User: How can a helical minibinder cover a patch where greasy side chains lie among acidic groups and exposed backbone? The target is an FeS cluster biogenesis domain-containing protein from Abiotrophia.

Target: MNFEFTNQAIDFIQQALSQADSKSYRILMDYVDGNSPYNEDPVGCHCNVMGKYRLLLVADNDPEVPFKLYSSKFETNFQPVYLNPLYDMMFDHQHKIGFDPAYPALTLSSDAGQITPKLPLIVALPNS

Starting binder: SEGLRRLGLMTAQALIQKVRRGADIADALRRFLNAMEYLARVYGDSNLEEFMEELLRIVLDAHPEEKRRQIIEAAENDPRLRSVARILRRIQ

This is the structural model for those sequences.
């Protein structure tokens, strides 16, 4: 499994990082479940388990993050992407993290087509 | 187990969506098989074939007949999918 960032996606992420204390961080490709950190919908009242993709930026030592669950690491053209291997089936073989300026938002697509036109970017880093 | 059942259903839903998106059907079926084998290993479940049969029924039921035929044919033509093809022959 591979992930690639477009230059526009990298610029968008780096802009978000420039406003945070981001000396040491990880990129999590999350499929949100009950163990996901920084979930703004903690009750999950409608329990939509499909299409809960998000990109999460966390500190390397963040005590709120269950890092042992995000044990699959993928090198990229930007920063490594970590994910939970239990949700490997929710991904394809080749992925592209892009950017749509109309929203604006990150996008997620694959060799099998578009996964989501709007990939939320969650920055769980302290402000600088 | 309840966790295994939930994740198995999610895997089946992912397979349905991959096929609907126009993924290569044999590749999608190989990833499904690999995911199910991984889940069985993590949860220590030995009844994988029965569980896969239930899930593959759901997958076939979600598609029109032409797509069902394509799914079955893709499994029959891939030597790595013999177990899936055997199950699909029982379902039809």

Advisor: It has to bury nonpolar surface while replacing the water that polar groups lose. All structures and outcomes here are computed predictions, untested by experiment. Each substitution is made on the running best, and only improvements are carried forward.

User: Binder M10 rests against target Y31, Y87 and M90. Does M10L improve complementarity?

Advisor: Yes, predicted binding improves, and M10L is kept. Leucine meets the same residues, perhaps with less flexibility to give up.

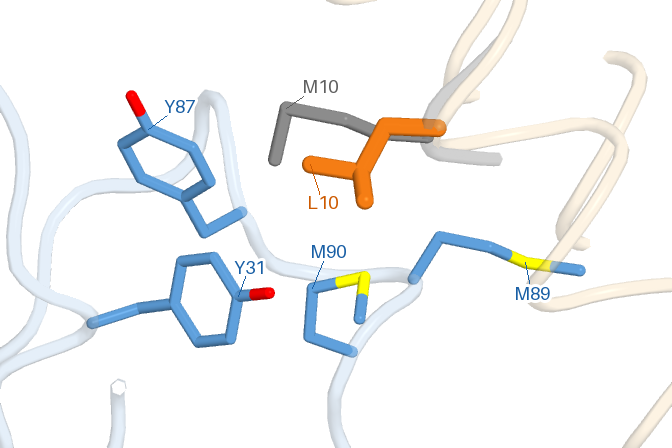
M10L beside target Y31, Y87, M89 and M90, with the old side chain gray, the new orange and target residues blue. Throughout, dashed lines are the polar contacts of just the one model drawn; the discussion ignores those that don't recur across predictions.

User: Binder A35 grazes target M89. Up, down or flat: how does A35T affect binding?

Advisor: Down, in the prediction. Threonine presses closer to M89, and its branch may crowd the present surroundings.

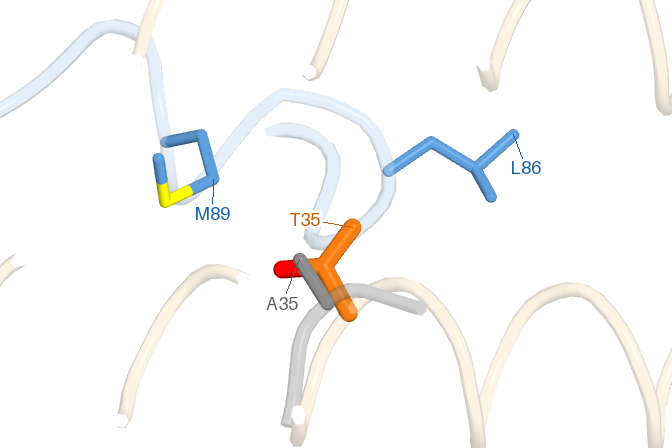
A35T with target L86 and M89.

User: Binder R31 hydrogen-bonds to the backbone of target D88 and F91 and pairs with D88's charge. Does R31K gain or lose affinity?

Advisor: It loses much of its predicted affinity, and no reliable pose emerges. Lysine keeps the charge but probably cannot reproduce arginine's spread of hydrogen bonds.

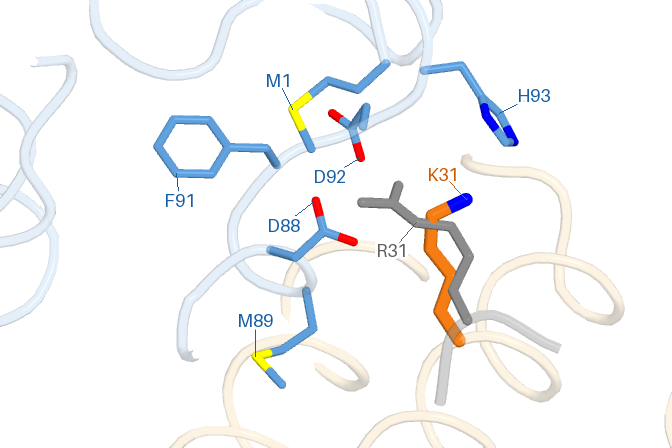
R31K with target M1, D88, M89, F91, D92 and H93.

User: Binder L10 lies against target Y31, Y87 and M90. Is binding diminished by L10E?

Advisor: Yes, modelled binding is diminished. Glutamate trades that packing for a salt bridge with target K52, which also ends up near binder R6. Lost packing and like-charge repulsion may outweigh the bridge.

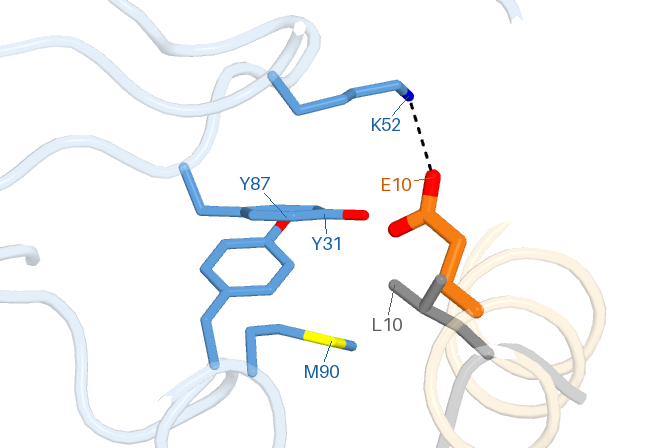
L10E with target Y31, K52, Y87 and M90.

User: Binder L39 contacts target L86. Does L39A improve the fit?

Advisor: Yes, predicted binding improves greatly, and L39A is kept. Alanine hardly reaches L86, while binder V42 now meets it. Less bulk probably lets the helix settle better.

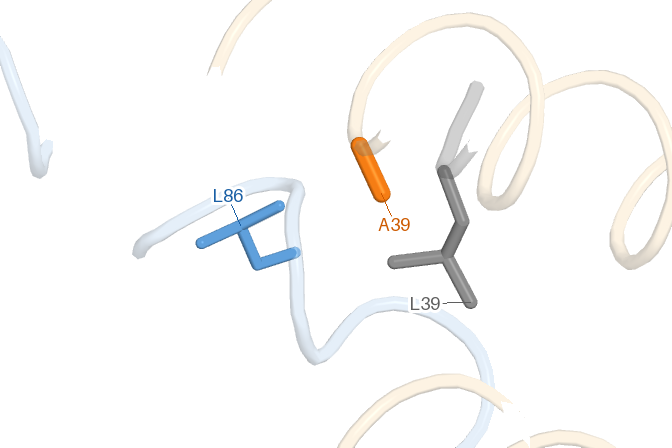
L39A with target L86.

User: Binder K18 leans on target M89, hydrogen-bonds to the M89 and F91 backbone and forms a salt bridge with D92. Up, down or flat for K18S?

Advisor: Sharply down, as computed. The variant cannot be placed with confidence; serine is probably too short for those contacts.

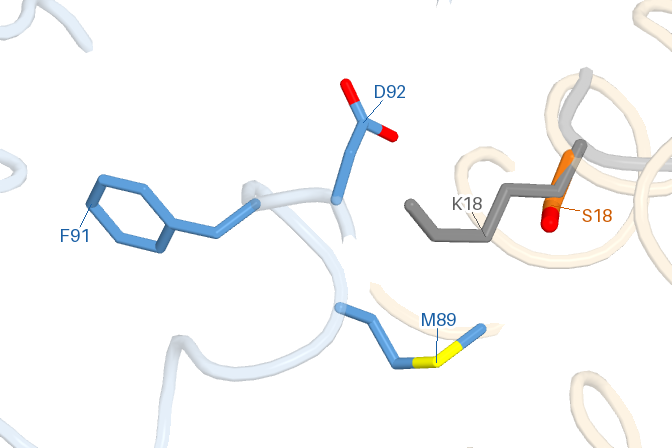
K18S laid onto the earlier design's pose, with target M89, F91 and D92.

User: Binder F32 sits against target M89. Does F32R gain or lose affinity?

Advisor: It is predicted to lose heavily. There is no dependable pose to inspect, but a charge in this greasy spot could disturb the interface or the binder's fold.

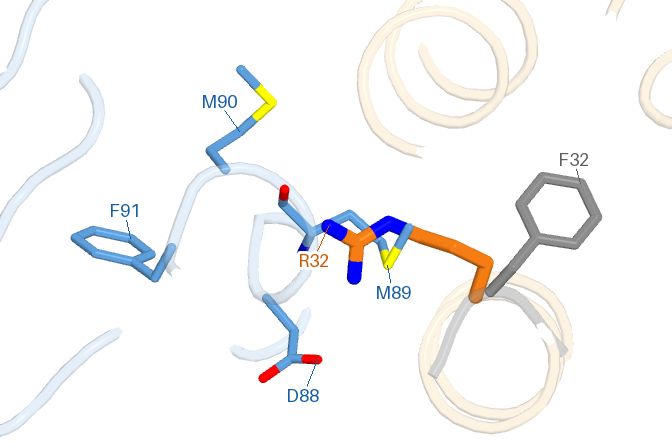
F32R laid onto the earlier design's pose, with target D88, M89, M90 and F91.

User: Binder A35 still grazes target M89. With L39A in place, is binding diminished by A35T?

Advisor: No, predicted binding is enhanced, and A35T is kept. Threonine brushes target P85, L86, D88 and M89. Binder R31 gains a hydrogen bond to target D92's backbone, while binder V42 leaves L86. Only L39A separates this from the earlier A35T variant, so trimming the residue one helical turn away probably makes room.

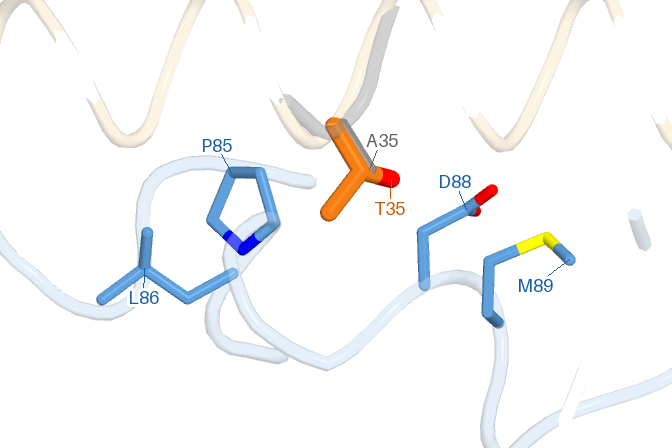
A35T with target P85, L86, D88 and M89.

User: Binder A14 touches target M89. Does A14Y improve complementarity?

Advisor: No, modelled binding is about unchanged. Tyrosine hydrogen-bonds to target Y31 and covers M89 and M90, and binder F32 closes on M89. However, binder L10 loses target Y87, which may offset the gains.

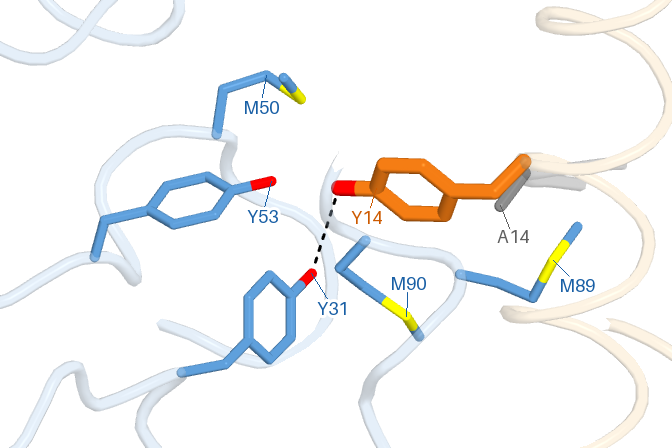
A14Y with target Y31, M50, Y53, M89 and M90.

User: In the running best, binder F32 only skims target M89. Up, down or flat for F32W?

Advisor: Flat, by prediction. Tryptophan contacts M89 more fully, but phenylalanine seems to supply enough aromatic bulk already.

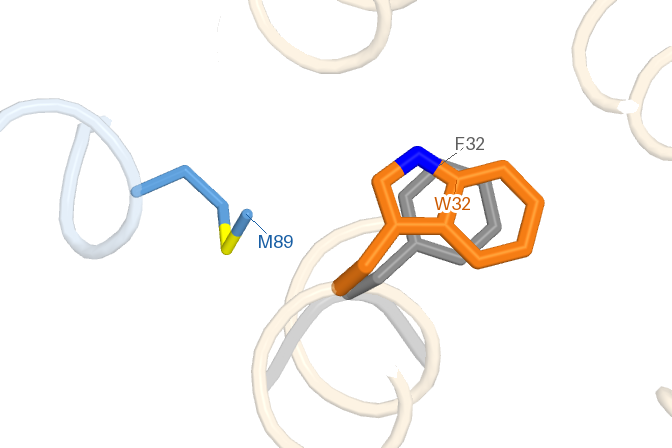
F32W with target M89.

User: Binder A39 scarcely reaches target L86. Does A39F gain or lose affinity?

Advisor: It loses predicted affinity, although the ring packs against L86. Leucine and phenylalanine both trail alanine here, suggesting that bulk obstructs the fit.

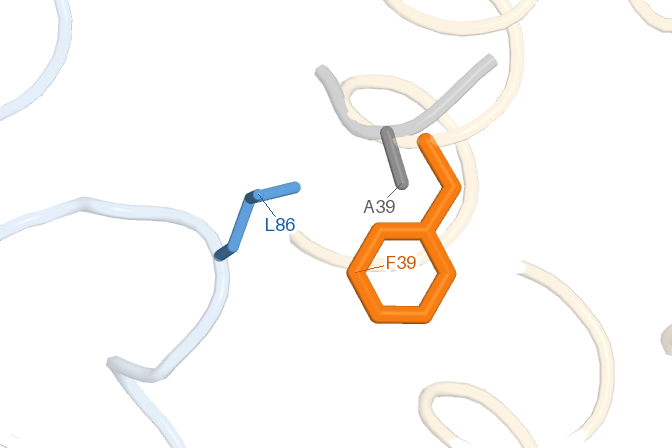
A39F with target L86.

User: Binder T35 brushes target P85, L86, D88 and M89. Is binding diminished by T35V?

Advisor: No, computed binding is essentially undiminished. Similarly shaped valine makes the same light contacts, so the hydroxyl appears dispensable.

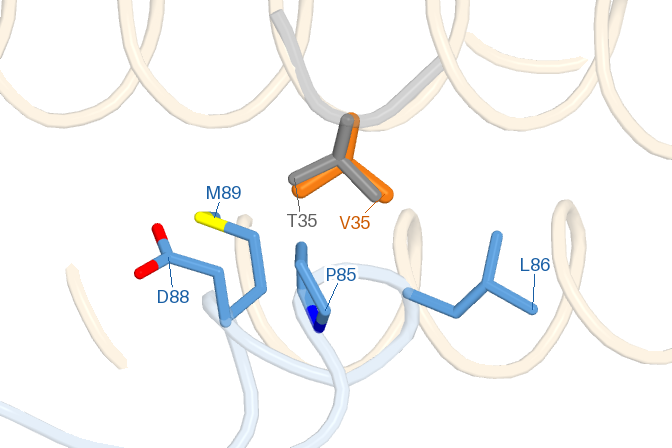
T35V with target P85, L86, D88 and M89.

User: Binder L10 spans target Y31, Y87 and M90. Does L10I improve the fit?

Advisor: No, predicted binding stays about level. Isoleucine retains only M90, and the contacts do not explain why that costs so little.

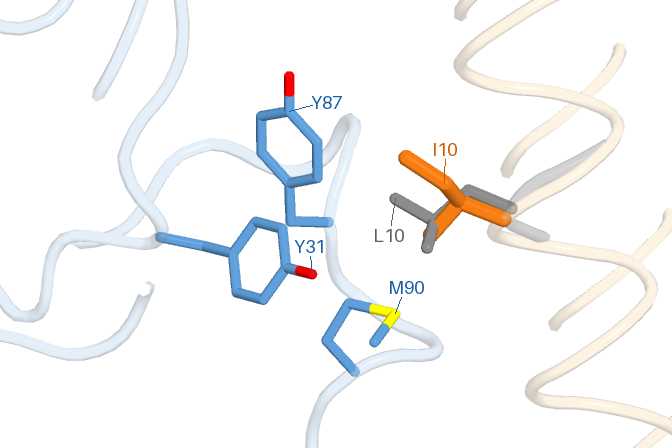
L10I with target Y31, Y87 and M90.

User: Binder D27 hydrogen-bonds to target H93. Up, down or flat for D27S?

Advisor: Flat, in the model. Serine loses the bond and just grazes H93, perhaps because it is shorter; water may be an equally good partner for the histidine.

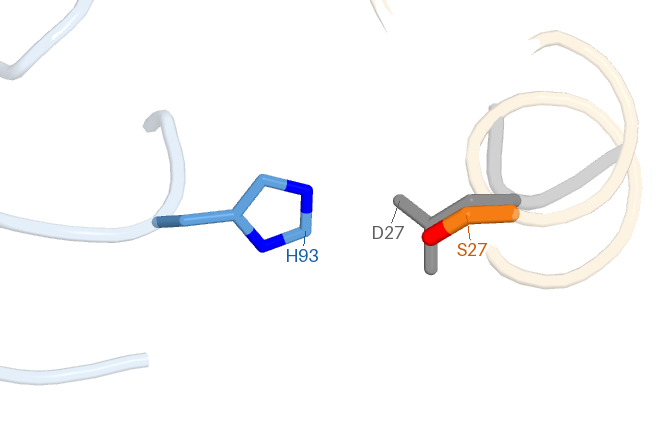
D27S with target H93.

User: Binder R31 now bonds to the backbone of target D88, F91 and D92, besides its D88 salt bridge. Does R31Y gain or lose affinity?

Advisor: It loses affinity, as predicted by the model. The new tyrosine lies against target M89, and binder R21 gains a salt bridge with target D92. Neither seems to replace the lost polar network.

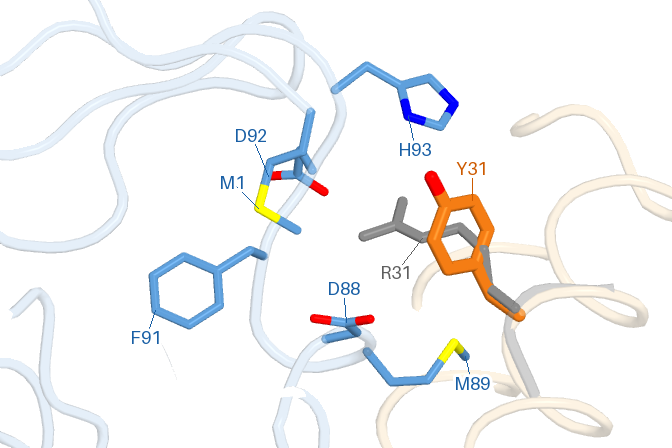
R31Y with target M1, D88, M89, F91, D92 and H93.

User: Binder L10 still contacts target Y31, Y87 and M90. With A35T/L39A present, is binding diminished by L10E?

Advisor: No, this time predicted binding is about the same. Glutamate again pairs with target K52, but also hydrogen-bonds to Y31 and packs against Y31 and M90. Binder A14 and F32 gain contact with target M90 and M89, respectively. These additions may explain why the charge is now tolerated.

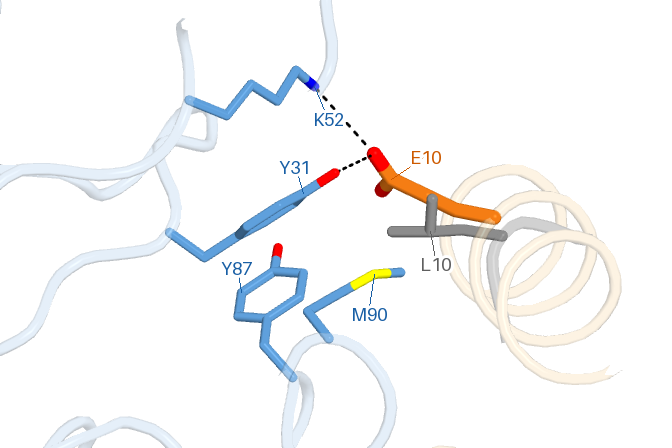
L10E with target Y31, K52, Y87 and M90.

User: Binder K18 engages target M89, the M89 and F91 backbone, and D92's charge. Does K18H improve complementarity?

Advisor: No, expected binding is roughly unchanged. Histidine keeps only the packing and backbone bond with M89, while binder R31 gains contact with M89 and loses its bond to target D92. Given serine's result, reaching M89 may matter more than carrying a charge.

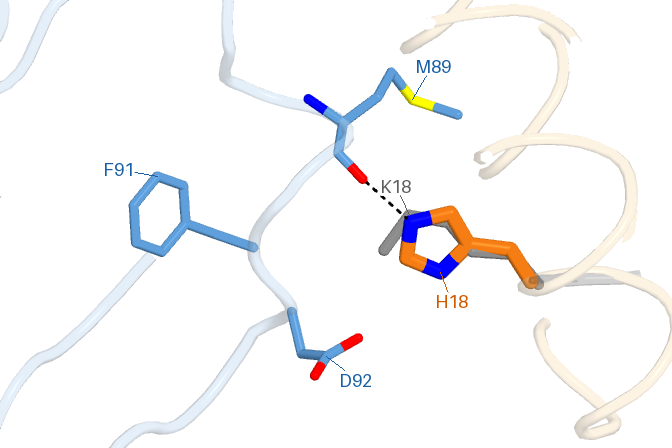
K18H with target M89, F91 and D92.

User: Which design ranks best overall, and what does this target want?

Advisor: M10L/A35T/L39A, with far better predicted binding than the start.

Final binder: SEGLRRLGLLTAQALIQKVRRGADIADALRRFLNTMEYAARVYGDSNLEEFMEELLRIVLDAHPEEKRRQIIEAAENDPRLRSVARILRRIQ

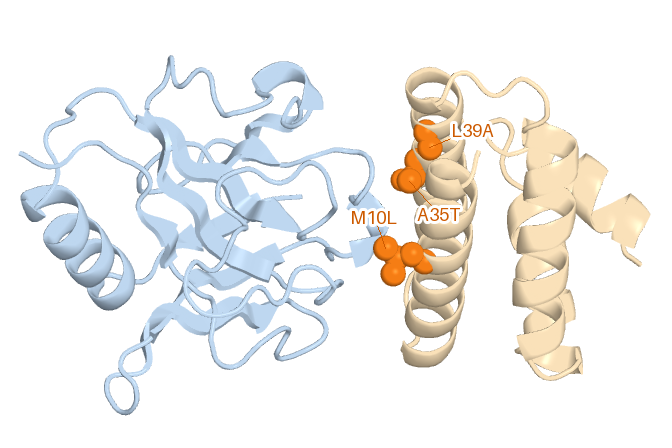
The final complex, with the target pale blue, the binder pale orange and side chains that differ from the start as orange spheres.

The predictions favor a largely nonpolar face: binder L7, L10 and Y38 cover target Y31, P85, L86, Y87 and M90, while binder T11, A14 and L15 gather around target M89. Leucine suits position 10, though isoleucine and glutamate match it in the final background.

They also favor two polar anchors on the target's backbone from D88 to D92. Binder position 31 prefers arginine over lysine or tyrosine, and position 18 needs a hydrogen-bond donor with reach, such as lysine or histidine. The bond from binder D27 appears optional.

Elsewhere on the binder, they favor an aromatic residue at 32, alanine at 39, and threonine or valine at 35 once 39 is small. The things to avoid are bulk at 39, arginine at 32, serine at 18, and assuming that a substitution behaves the same after its neighbors change.